Client: The target is pyridoxamine 5'-phosphate oxidase from Aquificota, possibly one domain of it.
Target sequence: MLPKELFDLMRELSIFPAVLATVDAGGDMHQTFITWLYPIEQNLIRMALSSNSKSAQNMIQTQKASLFFFAPNTAIACYGSVRLVKERIESVKFPVNVFEMEVQKVENCLFPGGTVLGVVPFMHTGNLQKAAELDSLVLEALKG
Starting binder: ETQSDLAKKIKRKLRRIARFYLRQARKIRLNPGTARIIVFSVATNFFQLVQIFAASHGATPETEAAMFKYAARVVKRFRRSLQRLVKKNSQ

Backbone model:
Amino acid sequence: MLPKELFDLMRELSIFPAVLATVDAGGDMHQTFITWLYPIEQNLIRMALSSNSKSAQNMIQTQKASLFFFAPNTAIACYGSVRLVKERIESVKFPVNVFEMEVQKVENCLFPGGTVLGVVPFMHTGNLQKAAELDSLVLEALKG
Amino acid sequence: ETQSDLAKKIKRKLRRIARFYLRQARKIRLNPGTARIIVFSVATNFFQLVQIFAASHGATPETEAAMFKYAARVVKRFRRSLQRLVKKNSQ
């Protein structure tokens, strides 16, 4: 399960930078950066991404994923099974899938002698108001 | 929700995040450089959070400005808390 304090932090922050790892049917790995994440429960994480992304295709195909989180004193990998829960988000003008991961394993990846000082700093580089509106629409869809 | 209710809600969220960061900072040996990095992380998290929160709840420009002002005050208070921790670590 997600650590309680990380779970609470993720729910208090709106978007949360993380690394998503997926695998295709041939065993080839893929990683990408995502921010549209919301933990429904300590063992249940929703994420959203473009339906035409390699990650979405991989998750549909193999139903496996890993999420890697950085936060204060935190570097953890969550592994689990994923399922498609929405093929699209009606309020968003382009095709976005919503997946739900059931967390099956959590690994502490901090090595002795080092730590993480904060959540990865992230900013949008385009129209900030439009980006914030899109983020809010996606996050609402993840919650419901 | 009224604009006042939105202001109360975001204030609570910002305080909870700052408290979490402070709890984690207490677990490490701080020096002034690492303290500045942690403050920067909190500030960037707050800027992003306020933008998205204001957009999702239909905050007026005046309410959004107040939210950023609250965020700045929380960051300032958090910085002072980290400075006290750095001082204790040097004693």

Consultant: Every structure and every binding effect discussed here is computed, not measured, so whether any of these designs really binds is unknown.

Client: Take the starting binder as the reference. What does F40N do, on the binder's second helix?

Consultant: The mutant is predicted to bind about as well as the reference, which therefore stays. Phe40 packs against the target's Pro121, while Asn40 has no steady contact with the target. Losing an aromatic contact at no predicted cost suggests that this one contributes little.

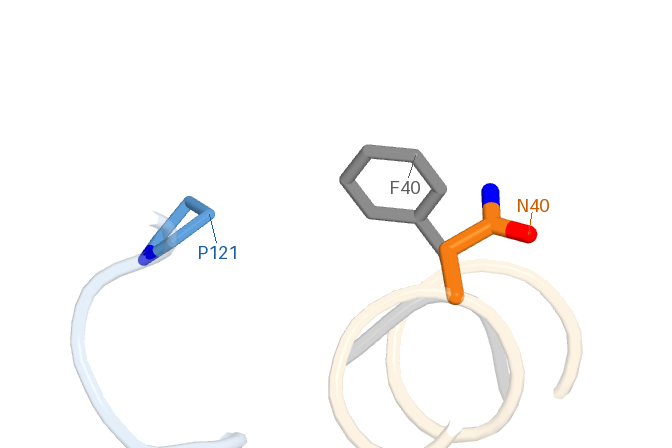
F40N on the binder, with the old side chain in gray, the new one in orange and the target's Pro121 in blue. Dashes in these pictures mark polar contacts in a single prediction; only those that persist from model to model count as bonds in the text.

Client: And F40Q, with a longer polar side chain at the same place?

Consultant: Again, no real change in binding is expected, and the reference stands. Gln40 also loses the packing on the target's Pro121 and finds no steady replacement. The extra length over Asn makes no evident difference, which fits the idea that this position matters little.

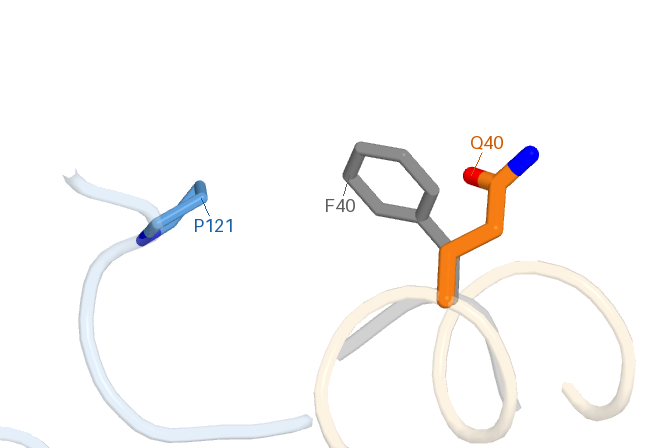
F40Q on the binder, near the target's Pro121.

Client: The next mutant has two substitutions, F20A on the first helix and A55R on the second.

Consultant: It is expected to be a much weaker binder, so neither substitution is kept. Phe20 packs on the target's Glu5, Leu9 and Pro72; Ala20 keeps only a slight touch on Glu5, plausibly because it is so much smaller. Arg55 still packs on the target's Ala132 but loses Glu133. Elsewhere, the binder's Gln24 loses a backbone hydrogen bond to the target's Asn73, and Ile52 loses Asp135 and Ser136. A few new contacts, such as Arg16 packing on the target's Glu12, don't make up for this. The two substitutions came together, so the loss can't be pinned on either.

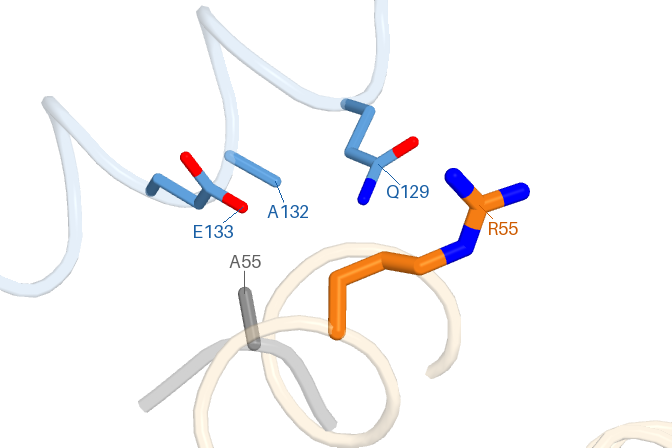
A55R on the binder, with the target's Gln129, Ala132 and Glu133.

Client: What about L49A, on the second helix?

Consultant: Binding is predicted to stay about level, and the reference is unchanged. Leu49 packs on the target's Leu13, and the smaller Ala49 has no steady contact. The binder's Ile52 also lets go of the target's Ala132, while Phe47 picks up Leu128. That gain may offset the losses, though the contacts don't settle it.

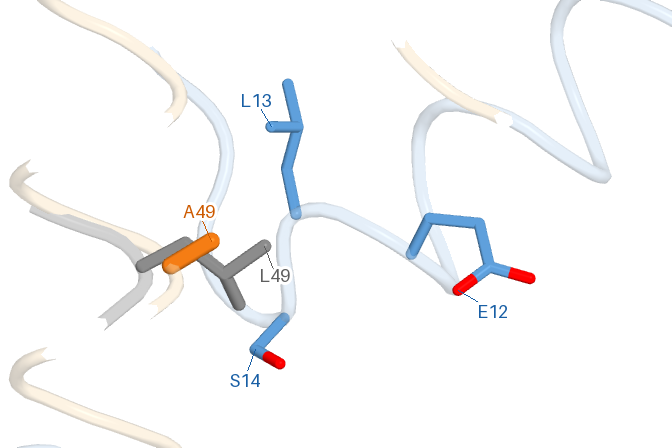
L49A on the binder, beside the target's Glu12, Leu13 and Ser14.

Client: Now I28M, in the loop between the helices, together with F40W.

Consultant: This mutant is expected to match the reference, not beat it, so the reference carries on. Ile28 makes only slight contact with the target, whereas the longer Met28 packs on its Pro72, Asn73 and Leu117. Trp40, despite its size, loses the contact with the target's Pro121. More packing in the loop brings no predicted gain here, and the contacts alone don't say why.

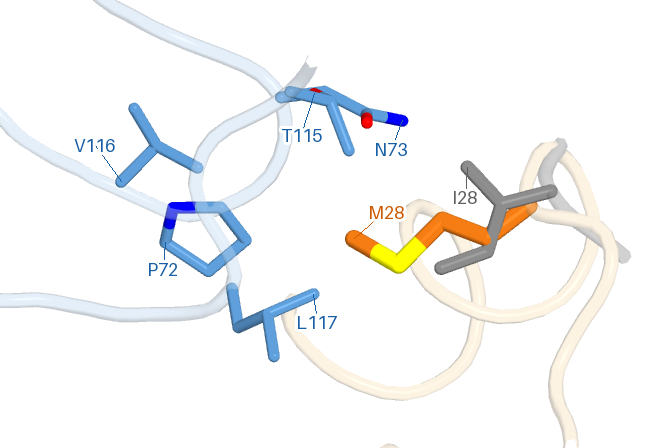
I28M on the binder, with the target's Pro72, Asn73, Thr115, Val116 and Leu117.

Client: Four substitutions next: K13N, R16H and Y21L on the first helix, and N45F on the second.

Consultant: The mutant is predicted to diminish binding severely, and the reference stays. In the reference, Lys13 and Arg16 both form salt bridges with the target's Glu12, and the Tyr21 side chain hydrogen-bonds to the backbone of Val119. Asn45 packs on the target's Leu13. For the mutant, the prediction settles on no trustworthy docked arrangement, so its new contacts can't be read. Asn carries no charge and His is usually neutral, so weaker charge pairing with Glu12 is a plausible factor, but the four changes can't be separated.

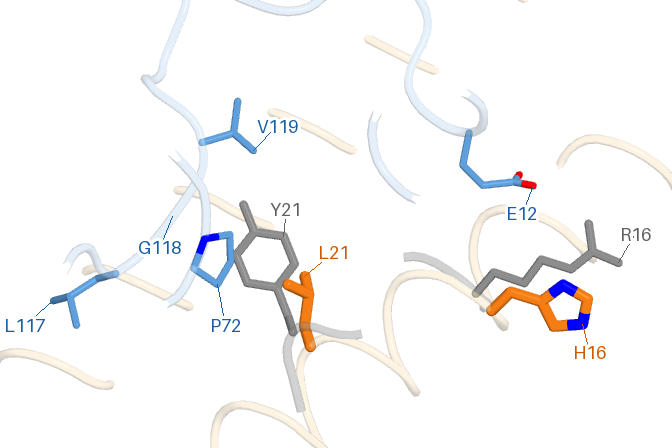
Y21L and R16H laid onto the earlier design's pose, with the target's Glu12, Pro72, Leu117, Gly118 and Val119.

Client: T34M alone, near the start of the second helix?

Consultant: This one is expected to be a stronger binder, and it becomes the new reference. Thr34 already packs on the target's Leu117, and Met34 does the same. Met is longer and more hydrophobic, so it probably suits that greasy neighbor better. Other binder residues gain contacts too: Lys27 forms a salt bridge with the target's Glu5, Ile28 packs on Thr115, and Phe47 packs on Met123. As the only substitution, T34M accounts for the whole predicted gain.

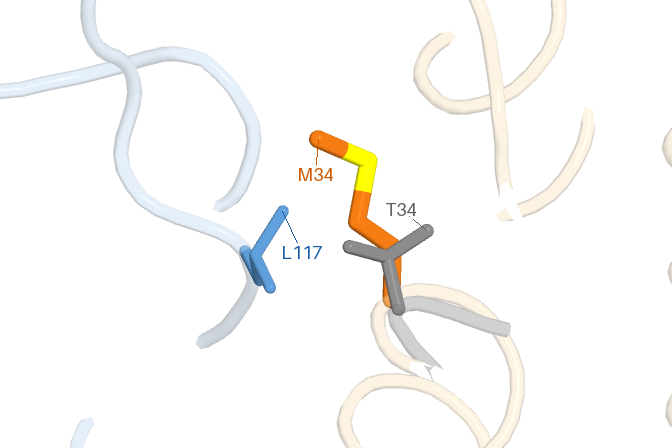
T34M on the binder, against the target's Leu117.

Client: With Met34 in place, consider K13L on the first helix plus F47Y, I52F and A55S on the second.

Consultant: A much weaker binder is expected, so the Met34 design remains the reference. Leu13 still packs on the target's Glu12 but, having no charge, loses the salt bridge, along with the hydrogen bond to Glu12's backbone. Tyr47 gives up the packing Phe47 had on the target's Met123 and Leu128. Phe52 gains Leu139 but loses Ile15 and Ala132, and Ser55 hardly contacts the target. Any of these could contribute, and nothing here isolates one.

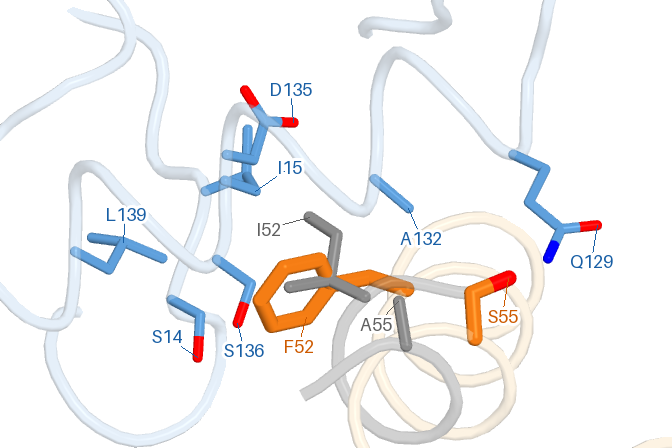
I52F and A55S on the binder, with the target's Ser14, Ile15, Gln129, Ala132, Asp135, Ser136 and Leu139.

Client: And a milder change at that position, I52V by itself?

Consultant: It is predicted to leave binding essentially where it was, and the reference holds. Ile52 packs on the target's Ser14, Ile15, Ala132, Asp135 and Ser136; Val52 keeps all but Ile15. Val is only slightly smaller and still hydrophobic, which likely explains the tolerance. The binder's Leu49 also packs on the target's Leu13 in this mutant.

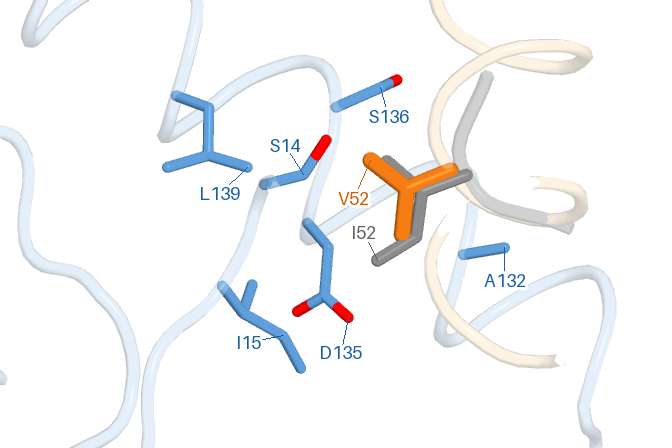
I52V on the binder, with the target's Ser14, Ile15, Ala132, Asp135, Ser136 and Leu139.

Client: Two polar substitutions on the second helix, S41N and Q51R?

Consultant: Together they are predicted to boost binding, and both go into the new reference. The side chain of Ser41 hydrogen-bonds to the backbone of the target's Val119; Asn41 keeps that bond and adds packing on Gly118. Gln51 has only faint contact with the target, while Arg51 packs on Leu128. The longer side chains may simply reach more of the surface. The gain comes despite losses elsewhere: Lys27's salt bridge with the target's Glu5, and the packing of Phe40 and Thr44 on Pro121. How much each substitution contributes is unknown.

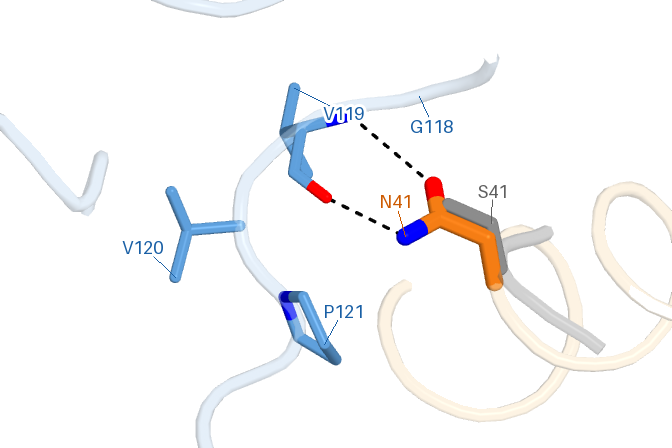
S41N on the binder, with the target's Gly118, Val119, Val120 and Pro121.

Client: From that reference, four at once: F20H and Y21F on the first helix, N45Q and Q48N on the second.

Consultant: The mutant is expected to be a stronger binder again, and all four substitutions are carried forward. His20 keeps packing on the target's Glu5 and Leu9 but leaves Pro72. Phe21 still packs on Pro72, yet loses Gly118 and the hydrogen bond to Val119's backbone, since Phe has no hydroxyl. Gln45 moves from the target's Leu13 to Val119. Asn48 trades packing on Ile15 for a side-chain hydrogen bond to the backbone of Phe122. Arg16 and Phe47 gain packing as well. The group earns the credit, not any one member.

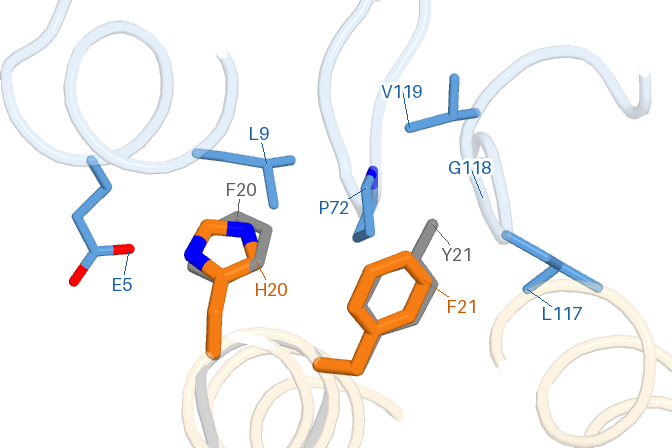
Y21F and F20H on the binder, with the target's Glu5, Leu9, Pro72, Leu117, Gly118 and Val119.

Client: T44Q, also on the second helix?

Consultant: No meaningful shift in binding is predicted, so Thr44 stays in the reference. Thr44 packs on the target's Pro121 and Met123. Gln44 keeps Pro121 and adds a side-chain hydrogen bond to the backbone of Phe122, but drops Met123. The polar gain and the lost packing may roughly cancel.

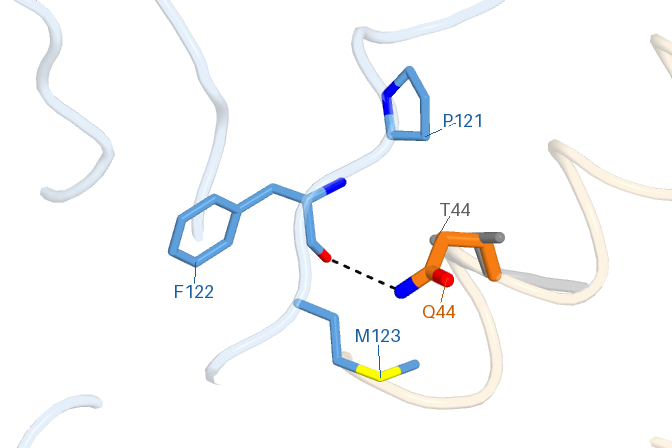
T44Q on the binder, with the target's Pro121, Phe122 and Met123.

Client: Next, R16I on the first helix with I38V, A55V and S56I on the second.

Consultant: This mutant is expected to be a weaker binder, and the reference is kept. Ile16 still packs on the target's Glu12 but can't form Arg16's salt bridge. Val38 holds on to Leu117, Val55 to Ala132 and Glu133, and Ile56 gains packing on Ser136. The binder's Leu49 loses Leu13, while Ile17 gains Leu9. The missing charge is the clearest loss, but with four changes it remains only a suspect.

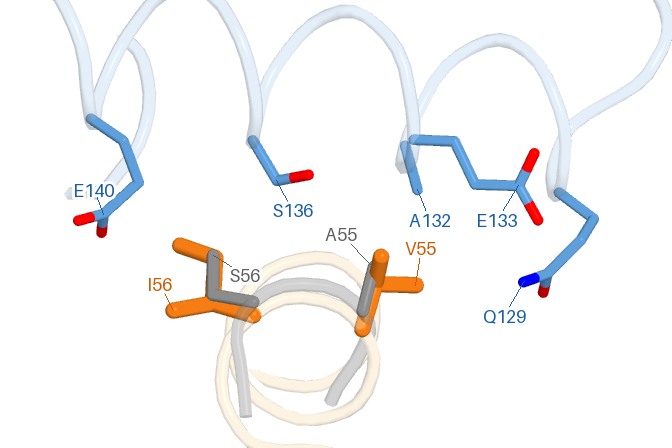
A55V and S56I on the binder, with the target's Gln129, Ala132, Glu133, Ser136 and Glu140.

Client: N48V, alone?

Consultant: It is predicted to diminish binding, and Asn48 stays. The Asn48 side chain hydrogen-bonds to the backbone of the target's Phe122; Val48 packs on Ile15 instead. Val's side chain can't hydrogen-bond, which probably explains the loss. The binder's Thr44 also loses Met123, though Ile17 gains Leu9. With a single substitution, the effect belongs to this position.

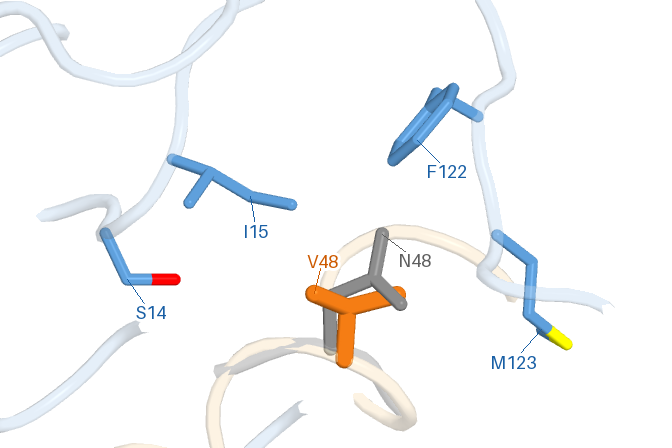
N48V on the binder, with the target's Ser14, Ile15, Phe122 and Met123.

Client: Then K13M and R16N on the first helix, with L49T and R51G on the second.

Consultant: Binding is predicted to drop sharply, and the reference doesn't move. Met13 loses both the salt bridge and the hydrogen bond to the target's Glu12. Asn16 still packs on Glu12 and hydrogen-bonds to it, but without a salt bridge. Thr49 and Gly51 make only slight contact where Leu49 packs on Leu13 and Arg51 on Leu128. Losing two positive charges facing Glu12 is a likely contributor, though the four changes can't be told apart.

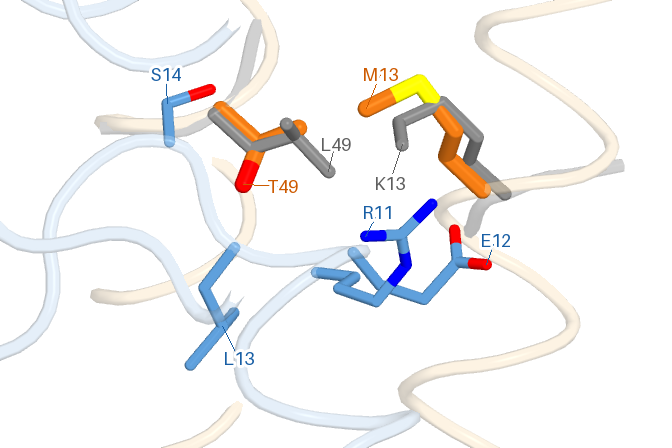
L49T and K13M on the binder, with the target's Arg11, Glu12, Leu13 and Ser14.

Client: And L49V with I52V, both on the second helix?

Consultant: The pair is expected to bind about as well as the reference, which is retained. Val49 still packs on the target's Leu13. Val52 keeps Ser14, Asp135 and Ser136 but loses Ile15 and Ala132. Both side chains stay hydrophobic and are only a little smaller, which may be why the change is tolerated.

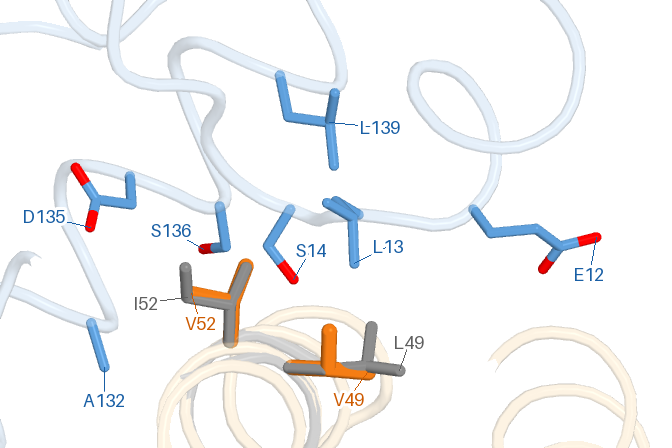
I52V and L49V on the binder, with the target's Glu12, Leu13, Ser14, Ala132, Asp135, Ser136 and Leu139.

Client: Which design ends up best?

Consultant: The reference carrying F20H, Y21F, T34M, S41N, N45Q, Q48N and Q51R. It is expected to be a far stronger binder than the starting design.
Final binder: ETQSDLAKKIKRKLRRIARHFLRQARKIRLNPGMARIIVFNVATQFFNLVRIFAASHGATPETEAAMFKYAARVVKRFRRSLQRLVKKNSQ

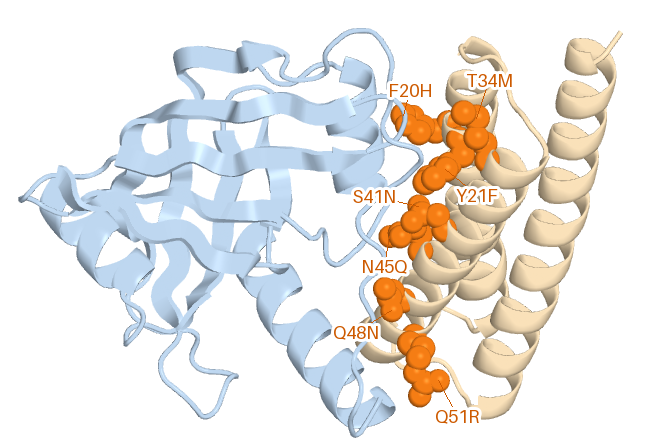
The whole final complex, with the target in pale blue, the binder in pale orange and the side chains that differ from the start as orange spheres.

Client: So what does this target want from a binder?

Consultant: On the first helix, the predictions favor positive charge facing the target's acidic Glu5 and Glu12. Lys13 and Arg16 pair with Glu12, and Arg23 with Glu5. Every mutant that replaces Lys13 or Arg16 is predicted to be weaker, but always alongside other changes; Arg23 is never varied.

On the second helix, position 34 favors a long hydrophobic side chain against the target's Leu117, and Met there is a clear single-substitution gain. Position 48 favors Asn, whose side chain can hydrogen-bond to the backbone of Phe122; Val is predicted to be worse. Asn41 and Arg51 are favored as a pair, and His20, Phe21, Gln45 and Asn48 as a group, so their separate merits stay open.

Position 52 needs a hydrophobic side chain in the groove by Ser14 and Ser136: Ile and Val serve equally, while Phe appears only in a much weaker mutant. Position 49 tolerates Leu, Ala or Val. Position 40 accepts Asn or Gln as readily as Phe, and position 44 takes Thr or Gln, so these are poor places to look for gains.

What to avoid is removing the positive charges near Glu12 or replacing Asn48 with a side chain that can't hydrogen-bond. Caution also suits Ala55: Arg, Ser and Val there all occur in weaker mutants, though never alone. More contact is no guarantee either, as Met28 shows.